Client: An isoleucine on a target helix sits amid the side chains of my 65-residue minibinder. The target is a cytidyltransferase-like domain-containing protein.

Target: MKKRNRNKTGFTCGAFDLTHAGHYLMFKEIKAKCDYLIVGLQVDPSIDRPDKNKPVETVKERRIKLEACKYIDEIIIYNTEVGLYNLLKKLNPDIRFMGIDWKDRPNYSRDKLPKMKVIYNSRNHTYSSSNLRERIIKKQKDVLN

Starting binder: MLSKEERKELAKRIAKKYVEAYEESGLSAEEFLEDLISFAEMKGLTEEEIKALAESFLEAIRELQ

Predicted starting complex, target first:
């Protein structure tokens, strides 16, 4: 009855700072499309892009939270976009999952690995860091009033 | 592309951020050094600047031990 002997390996990556429900819905969606999900956890995106803030959470804190997620099978720490490219060459996952915002923008590791299959995440939810931040501010104002 | 002054400032920022990331990550010094060299090359640092940066990184993490 079994038609093949290999698991499909999926890969996605990011800083995953101050994760919200949308991140975990994304991991669930991705895991439905692969057998083994590897998540690349970026230490500090501000190294590549100096205008970005350093993550609020330490990489250790973010790793602990991701390790608790039942959809993630393996976490690999990486630092820079070139480091990610080298990691992806070594891993050679069957499917890389990327946020839809990258579809029309240059991306170092994707553009240097044109044969790697990429699926762009569906955004079938309204969770976001901006929305979460706004709700925190609103609730704080309600307490003070 | 980058001027010599711009590369010098970039090297200083890289050195500081890489030591911080190393302390936090739990990865080996070798893994970070390989990443550092690759990143500096991509940013257009010269071979001499990359050697100096790598030596500075190794010296800084040695002092953490």

Consultant: That is target I47, met by R13, K17 and Y18 from the binder's first helix and F39 from its second. Every structure here is a computed model, and every binding outcome a prediction drawn from it.

Client: The first trial changes binder R to F at position 13 and S to Y at position 38. R13 hydrogen-bonds to the backbone of target S46 and I47 and touches P50; S38 touches target V82.

Consultant: The pair is predicted to destabilize the complex greatly. No reliable pose emerges, so contacts cannot apportion blame.

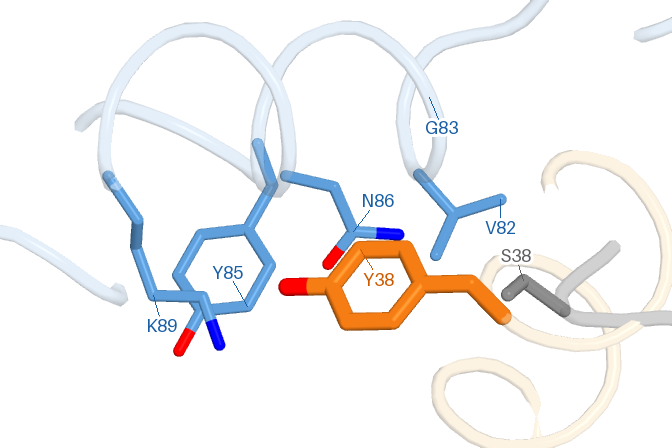
S to Y at position 38, overlaid on the earlier pose near target V82 and N86, with the old side chain gray, the new orange and target residues blue. Throughout, dashed lines are the polar contacts of just the one model drawn; the text follows the consensus of the predictions, so the two can differ.

Client: And R to F at position 13 alone, replacing that same backbone-bonding arginine?

Consultant: It comes out far behind in the prediction, with no dependable placement. Phenylalanine cannot make those hydrogen bonds, and presumably nothing here compensates.

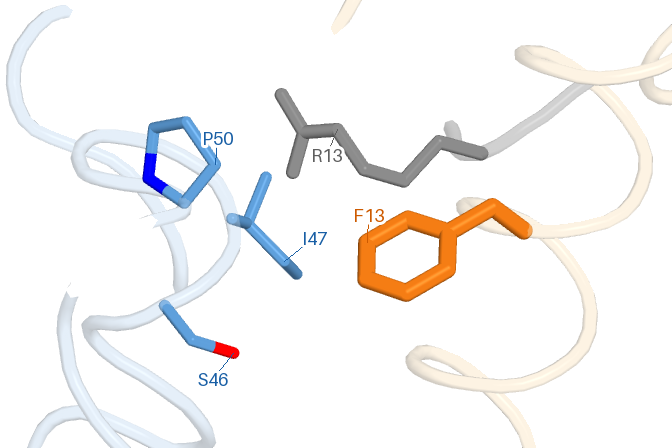
R to F at position 13, overlaid on the earlier pose beside target S46, I47 and P50.

Client: What about Y to R at position 18 with M to A at position 42? They touch target I47 and Y108, respectively.

Consultant: Strong destabilization is predicted, and the pose is uncertain. Both mutations remove hydrophobic surface, so either could be responsible.

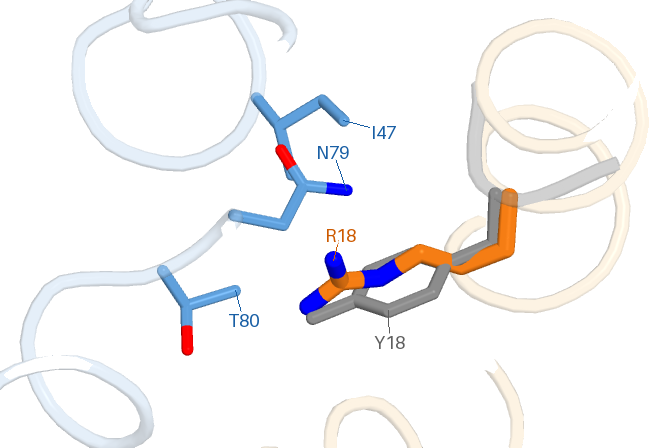
Y to R at position 18, near target I47, N79 and T80.

Client: Take E to Q at position 31, a second-helix residue without lasting target contact.

Consultant: The prediction is about level, so the start remains the incumbent. Glutamine finds no steady partner either, suggesting this charge matters little.

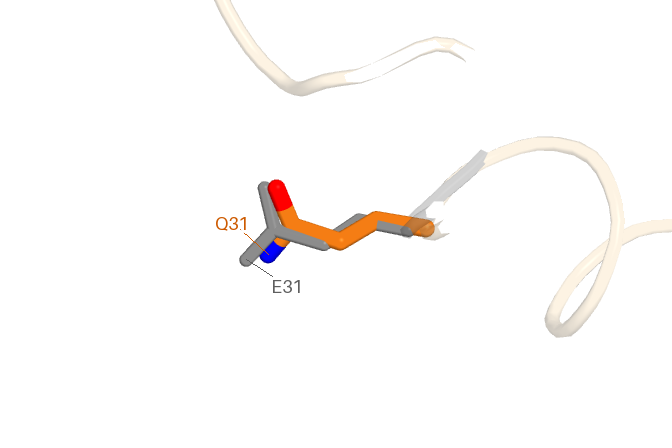
E to Q at position 31, with no target residue close enough to draw.

Client: Suppose R to F at position 13 accompanies Y to F at position 18. Both old residues contact target I47.

Consultant: Together they are predicted to stabilize the complex, and both carry forward. F13 rests on target I47, and F18 on I47 and T80. Binder D35 gains a hydrogen bond to target N79, while binder K17 loses its bond to target S46. Since F13 alone fares badly, removing the hydroxyl at 18 makes the difference, perhaps by letting the rings settle together. F18 alone is untested.

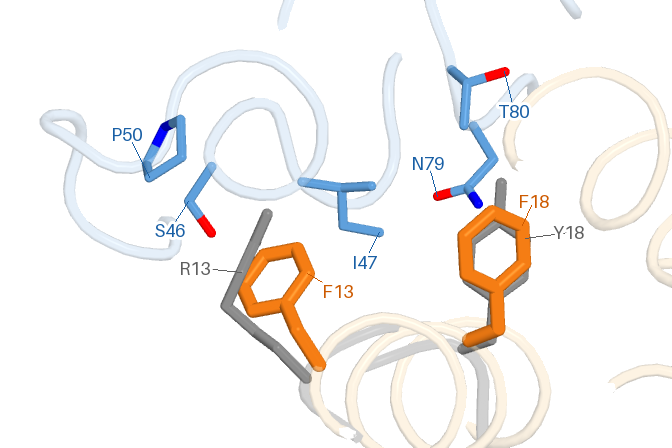
R to F at position 13 and Y to F at position 18, around target I47 and T80.

Client: Next is S to T at position 38 with F to Q at position 39. S38 touches target V82; F39 covers target I47, D48 and T80.

Consultant: This falls far behind the incumbent in the prediction, without a credible pose. A polar amide may suit the ring's place poorly, though neither mutation is isolated.

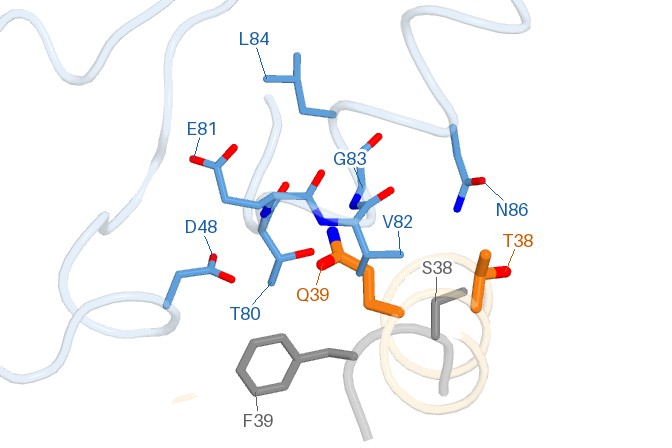
S to T at position 38 and F to Q at position 39, overlaid on the earlier pose near target D48, T80 and V82.

Client: How does S to V at position 25 fare? This first-helix serine grazes target V43, V59 and I77.

Consultant: It is predicted to destabilize the complex sharply. The placement is unresolved, but this hydrophobic patch may leave too little room for a branched side chain.

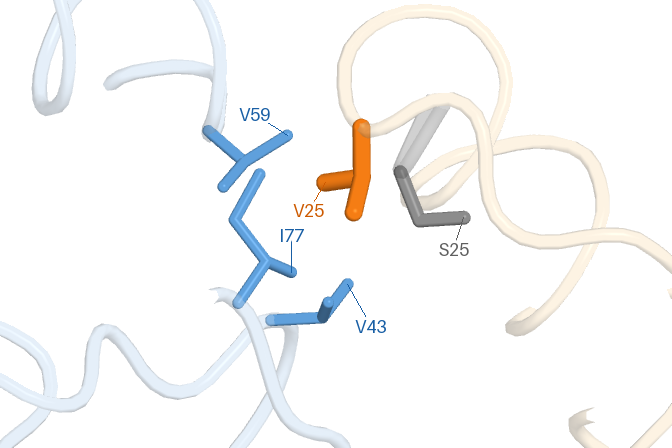
S to V at position 25, overlaid on the earlier pose among target V43, V59 and I77.

Client: Consider M to V at position 42 and E to P at position 47. M42 touches target Y108; binder E47, in the third helix, has no steady target partner.

Consultant: That comes out ahead in the prediction and becomes the incumbent. V42 touches target V82 and Y108, binder P47 stays unengaged, and binder A21 loses target V43. Compact valine may fit better, or proline may favor the start of its helix; the credit cannot be divided.

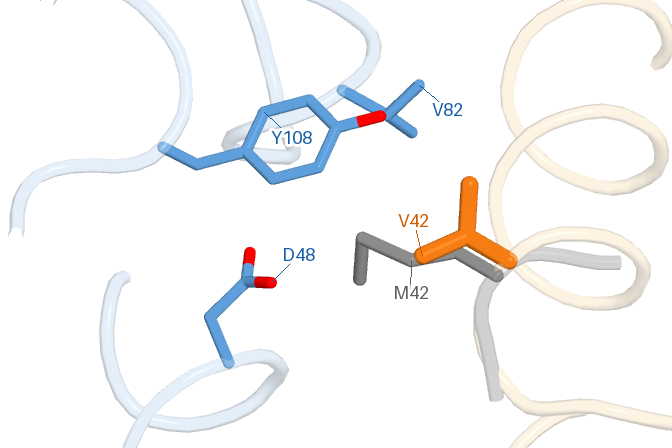
M to V at position 42, near target D48, V82 and Y108.

Client: What of K to L at position 17 with D to N at position 35? K17 lies against target I47; D35 hydrogen-bonds to target N79 and T80.

Consultant: The prediction puts it far behind, with no trustworthy pose. Asparagine replaces an accepting oxygen with a donor, which might upset those bonds, but leucine could also contribute.

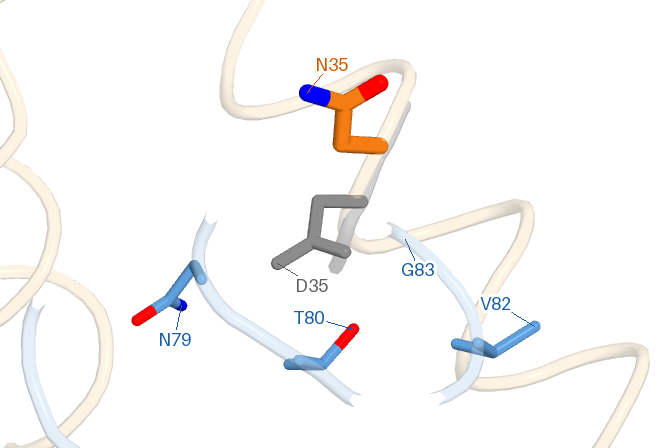
D to N at position 35, overlaid on the earlier pose beside target N79 and T80.

Client: And F to T at position 39 alone, replacing the ring against target I47, D48 and T80?

Consultant: That is predicted to destabilize the complex. Threonine hydrogen-bonds to target T80, and binder K17 bonds to target D44 and S46. However, binder E20 nears the like-charged target D44, D35 loses target N79, and S38 loses target V82. The new polar bonds apparently cannot replace the ring's packing.

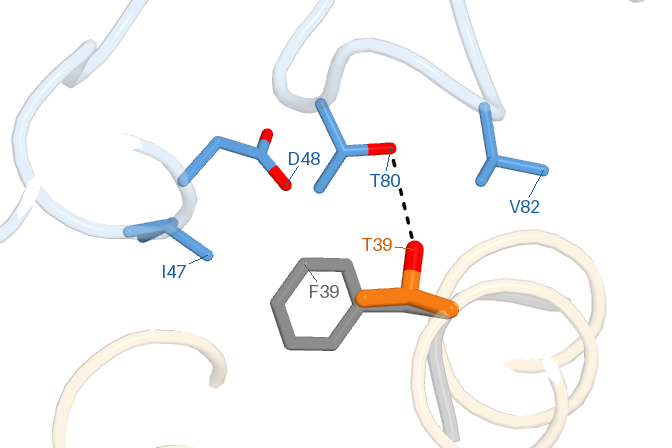
F to T at position 39, near target I47, D48 and T80.

Client: Then F to I at position 32, where the second helix touches target N79?

Consultant: This mutation is predicted to stabilize the complex and joins the incumbent. Isoleucine makes no persistent target contact, while binder S25 now rests against target V43. The binder may seat better, though the contacts do not clearly explain the gain.

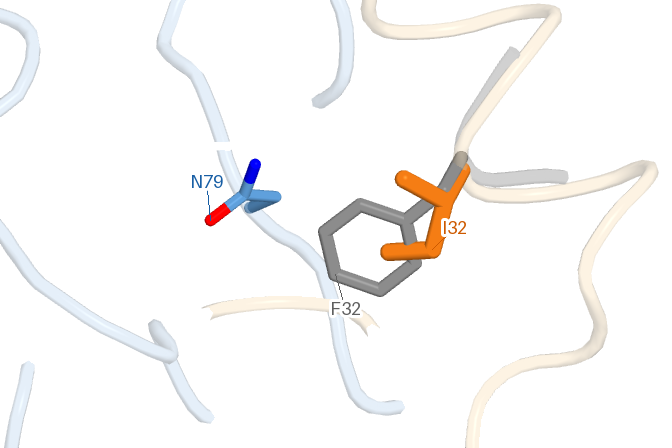
F to I at position 32, beside target N79.

Client: How about K to N at position 17 and S to I at position 25, which touch target I47 and V43, respectively?

Consultant: They come out far behind in the prediction. Both contacts persist and I25 adds target I77, but binder E24 loses its salt bridge to target K54, and D35 its bond to target N79. Bulk at 25 may shift the binder, although N17 could share the blame.

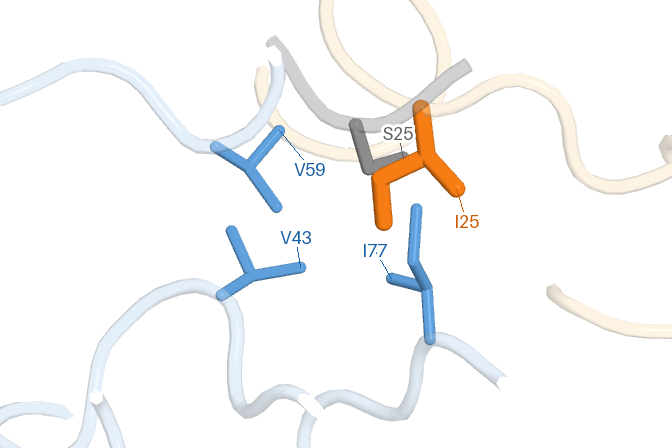
S to I at position 25, among target V43, V59 and I77.

Client: What does S to L at position 25 do alone, at that contact with target V43?

Consultant: It is predicted to destabilize the complex severely, leaving the pose undetermined. As with valine, crowding seems likely.

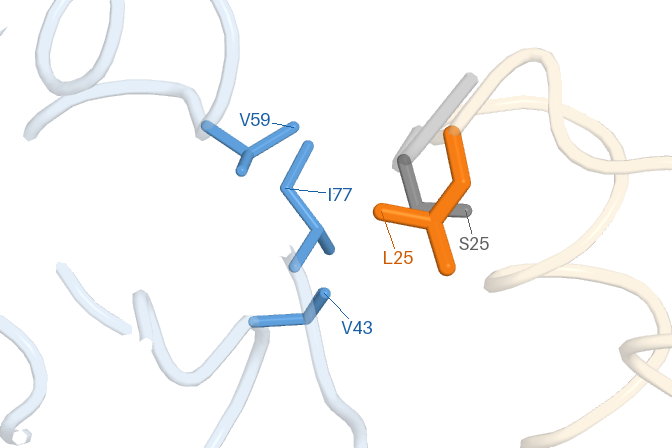
S to L at position 25, near target V43, V59 and I77.

Client: Take F to W at position 18 with S to D at position 25. F18 now touches target T80, and S25 target V43.

Consultant: The pair lands far behind in the prediction, with no convincing placement. Tryptophan may be too large, or aspartate may bury a charge against hydrophobic residues.

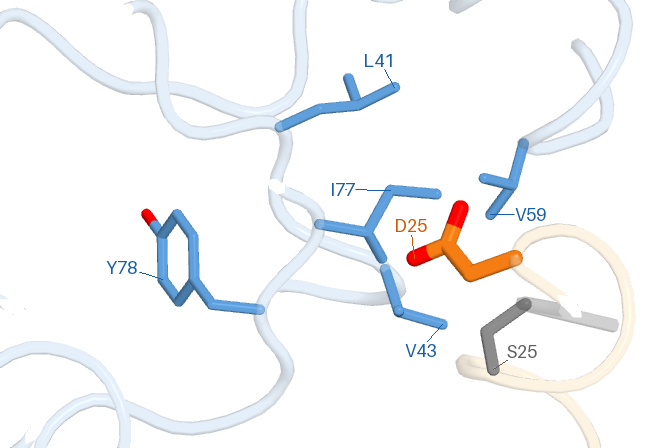
S to D at position 25, overlaid on the earlier pose near target V43, V59 and I77.

Client: Now E to K at position 24 and D to E at position 35? E24 forms a salt bridge with target K54; D35 bonds to target N79 and T80.

Consultant: A large destabilization is predicted. E35 keeps both partners and also bonds to their backbone, but binder K24 and K17 sit near target K54, binder E20 nears target D44, and S25 loses target V43. Repulsion plausibly outweighs the added bonds, though the mutations are not separated.

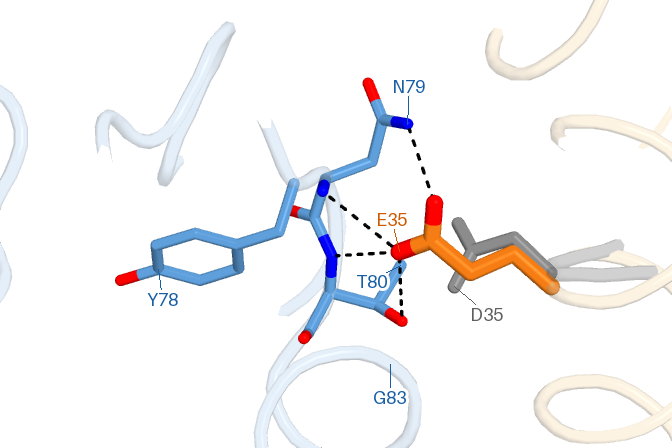
D to E at position 35, beside target N79, T80 and G83.

Client: What about K to R at position 43, a second-helix residue with no consistent target contact?

Consultant: It comes out about even in the prediction, so the incumbent keeps lysine. Arginine forms a salt bridge and backbone hydrogen bond with target D48, and binder D35 bonds to the backbone of target G83. The cost of displacing water may cancel those gains.

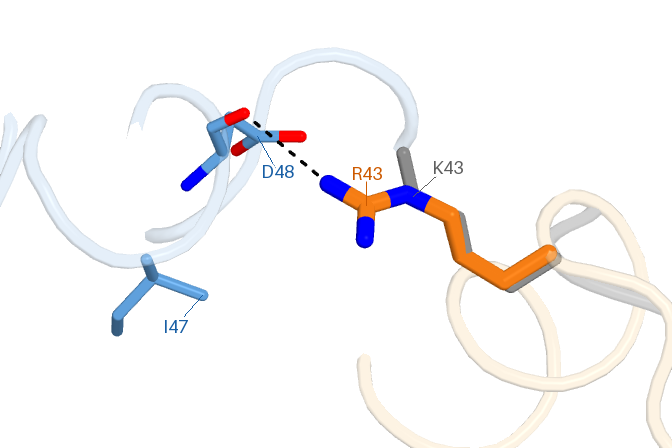
K to R at position 43, near target I47 and D48.

Client: And D to Q at position 35 with F to I at position 39? D35 bonds to target N79 and T80; F39 touches target I47 and T80.

Consultant: They are predicted to destabilize the complex heavily, and no firm pose results. Losing the carboxylate, the ring or both may loosen the hold around target T80.

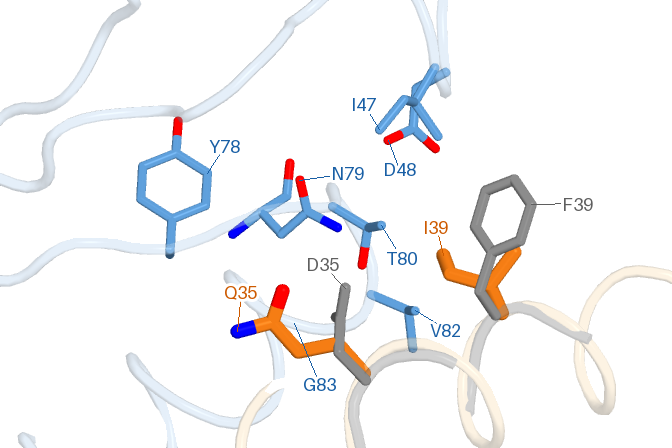
D to Q at position 35 and F to I at position 39, overlaid on the earlier pose near target I47, N79 and T80.

Client: Which design is best overall?

Consultant: The one carrying F13, F18, I32, V42 and P47. It comes out far ahead of the start in the prediction, with a confidently modeled interface.

Final binder: MLSKEERKELAKFIAKKFVEAYEESGLSAEEILEDLISFAEVKGLTPEEIKALAESFLEAIRELQ

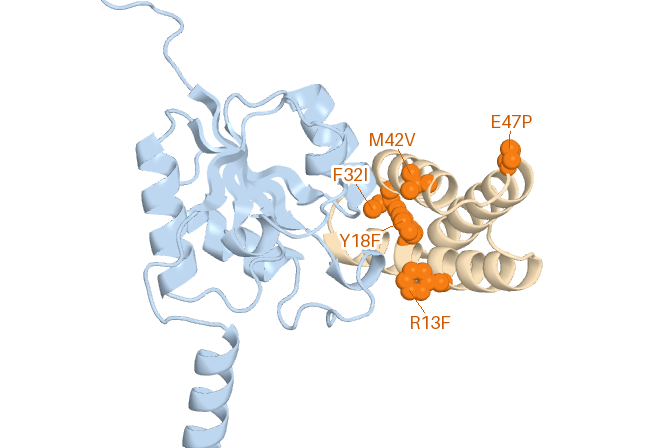
The whole final complex, target pale blue and binder pale orange, with side chains that differ from the start as orange spheres.

Client: So what does this target want from a binder?

Consultant: The predictions favor aromatic cover over target I47 and T80 from binder F13, F18 and F39, with F13 helping only alongside F18. Binder K17 also lies against I47. They favor acidic E20 and E24 facing target K54, and D35 bonding to target N79 and T80, although no trial changes any of these acids alone. Around these, binder S38 and V42 meet target V82, L27 meets target I77, and small S25 meets target V43.

They disfavor enlarging position 25, removing the ring at 39 and, probably, placing positive charge near target K54. Extra contacts alone do not ensure better predicted binding.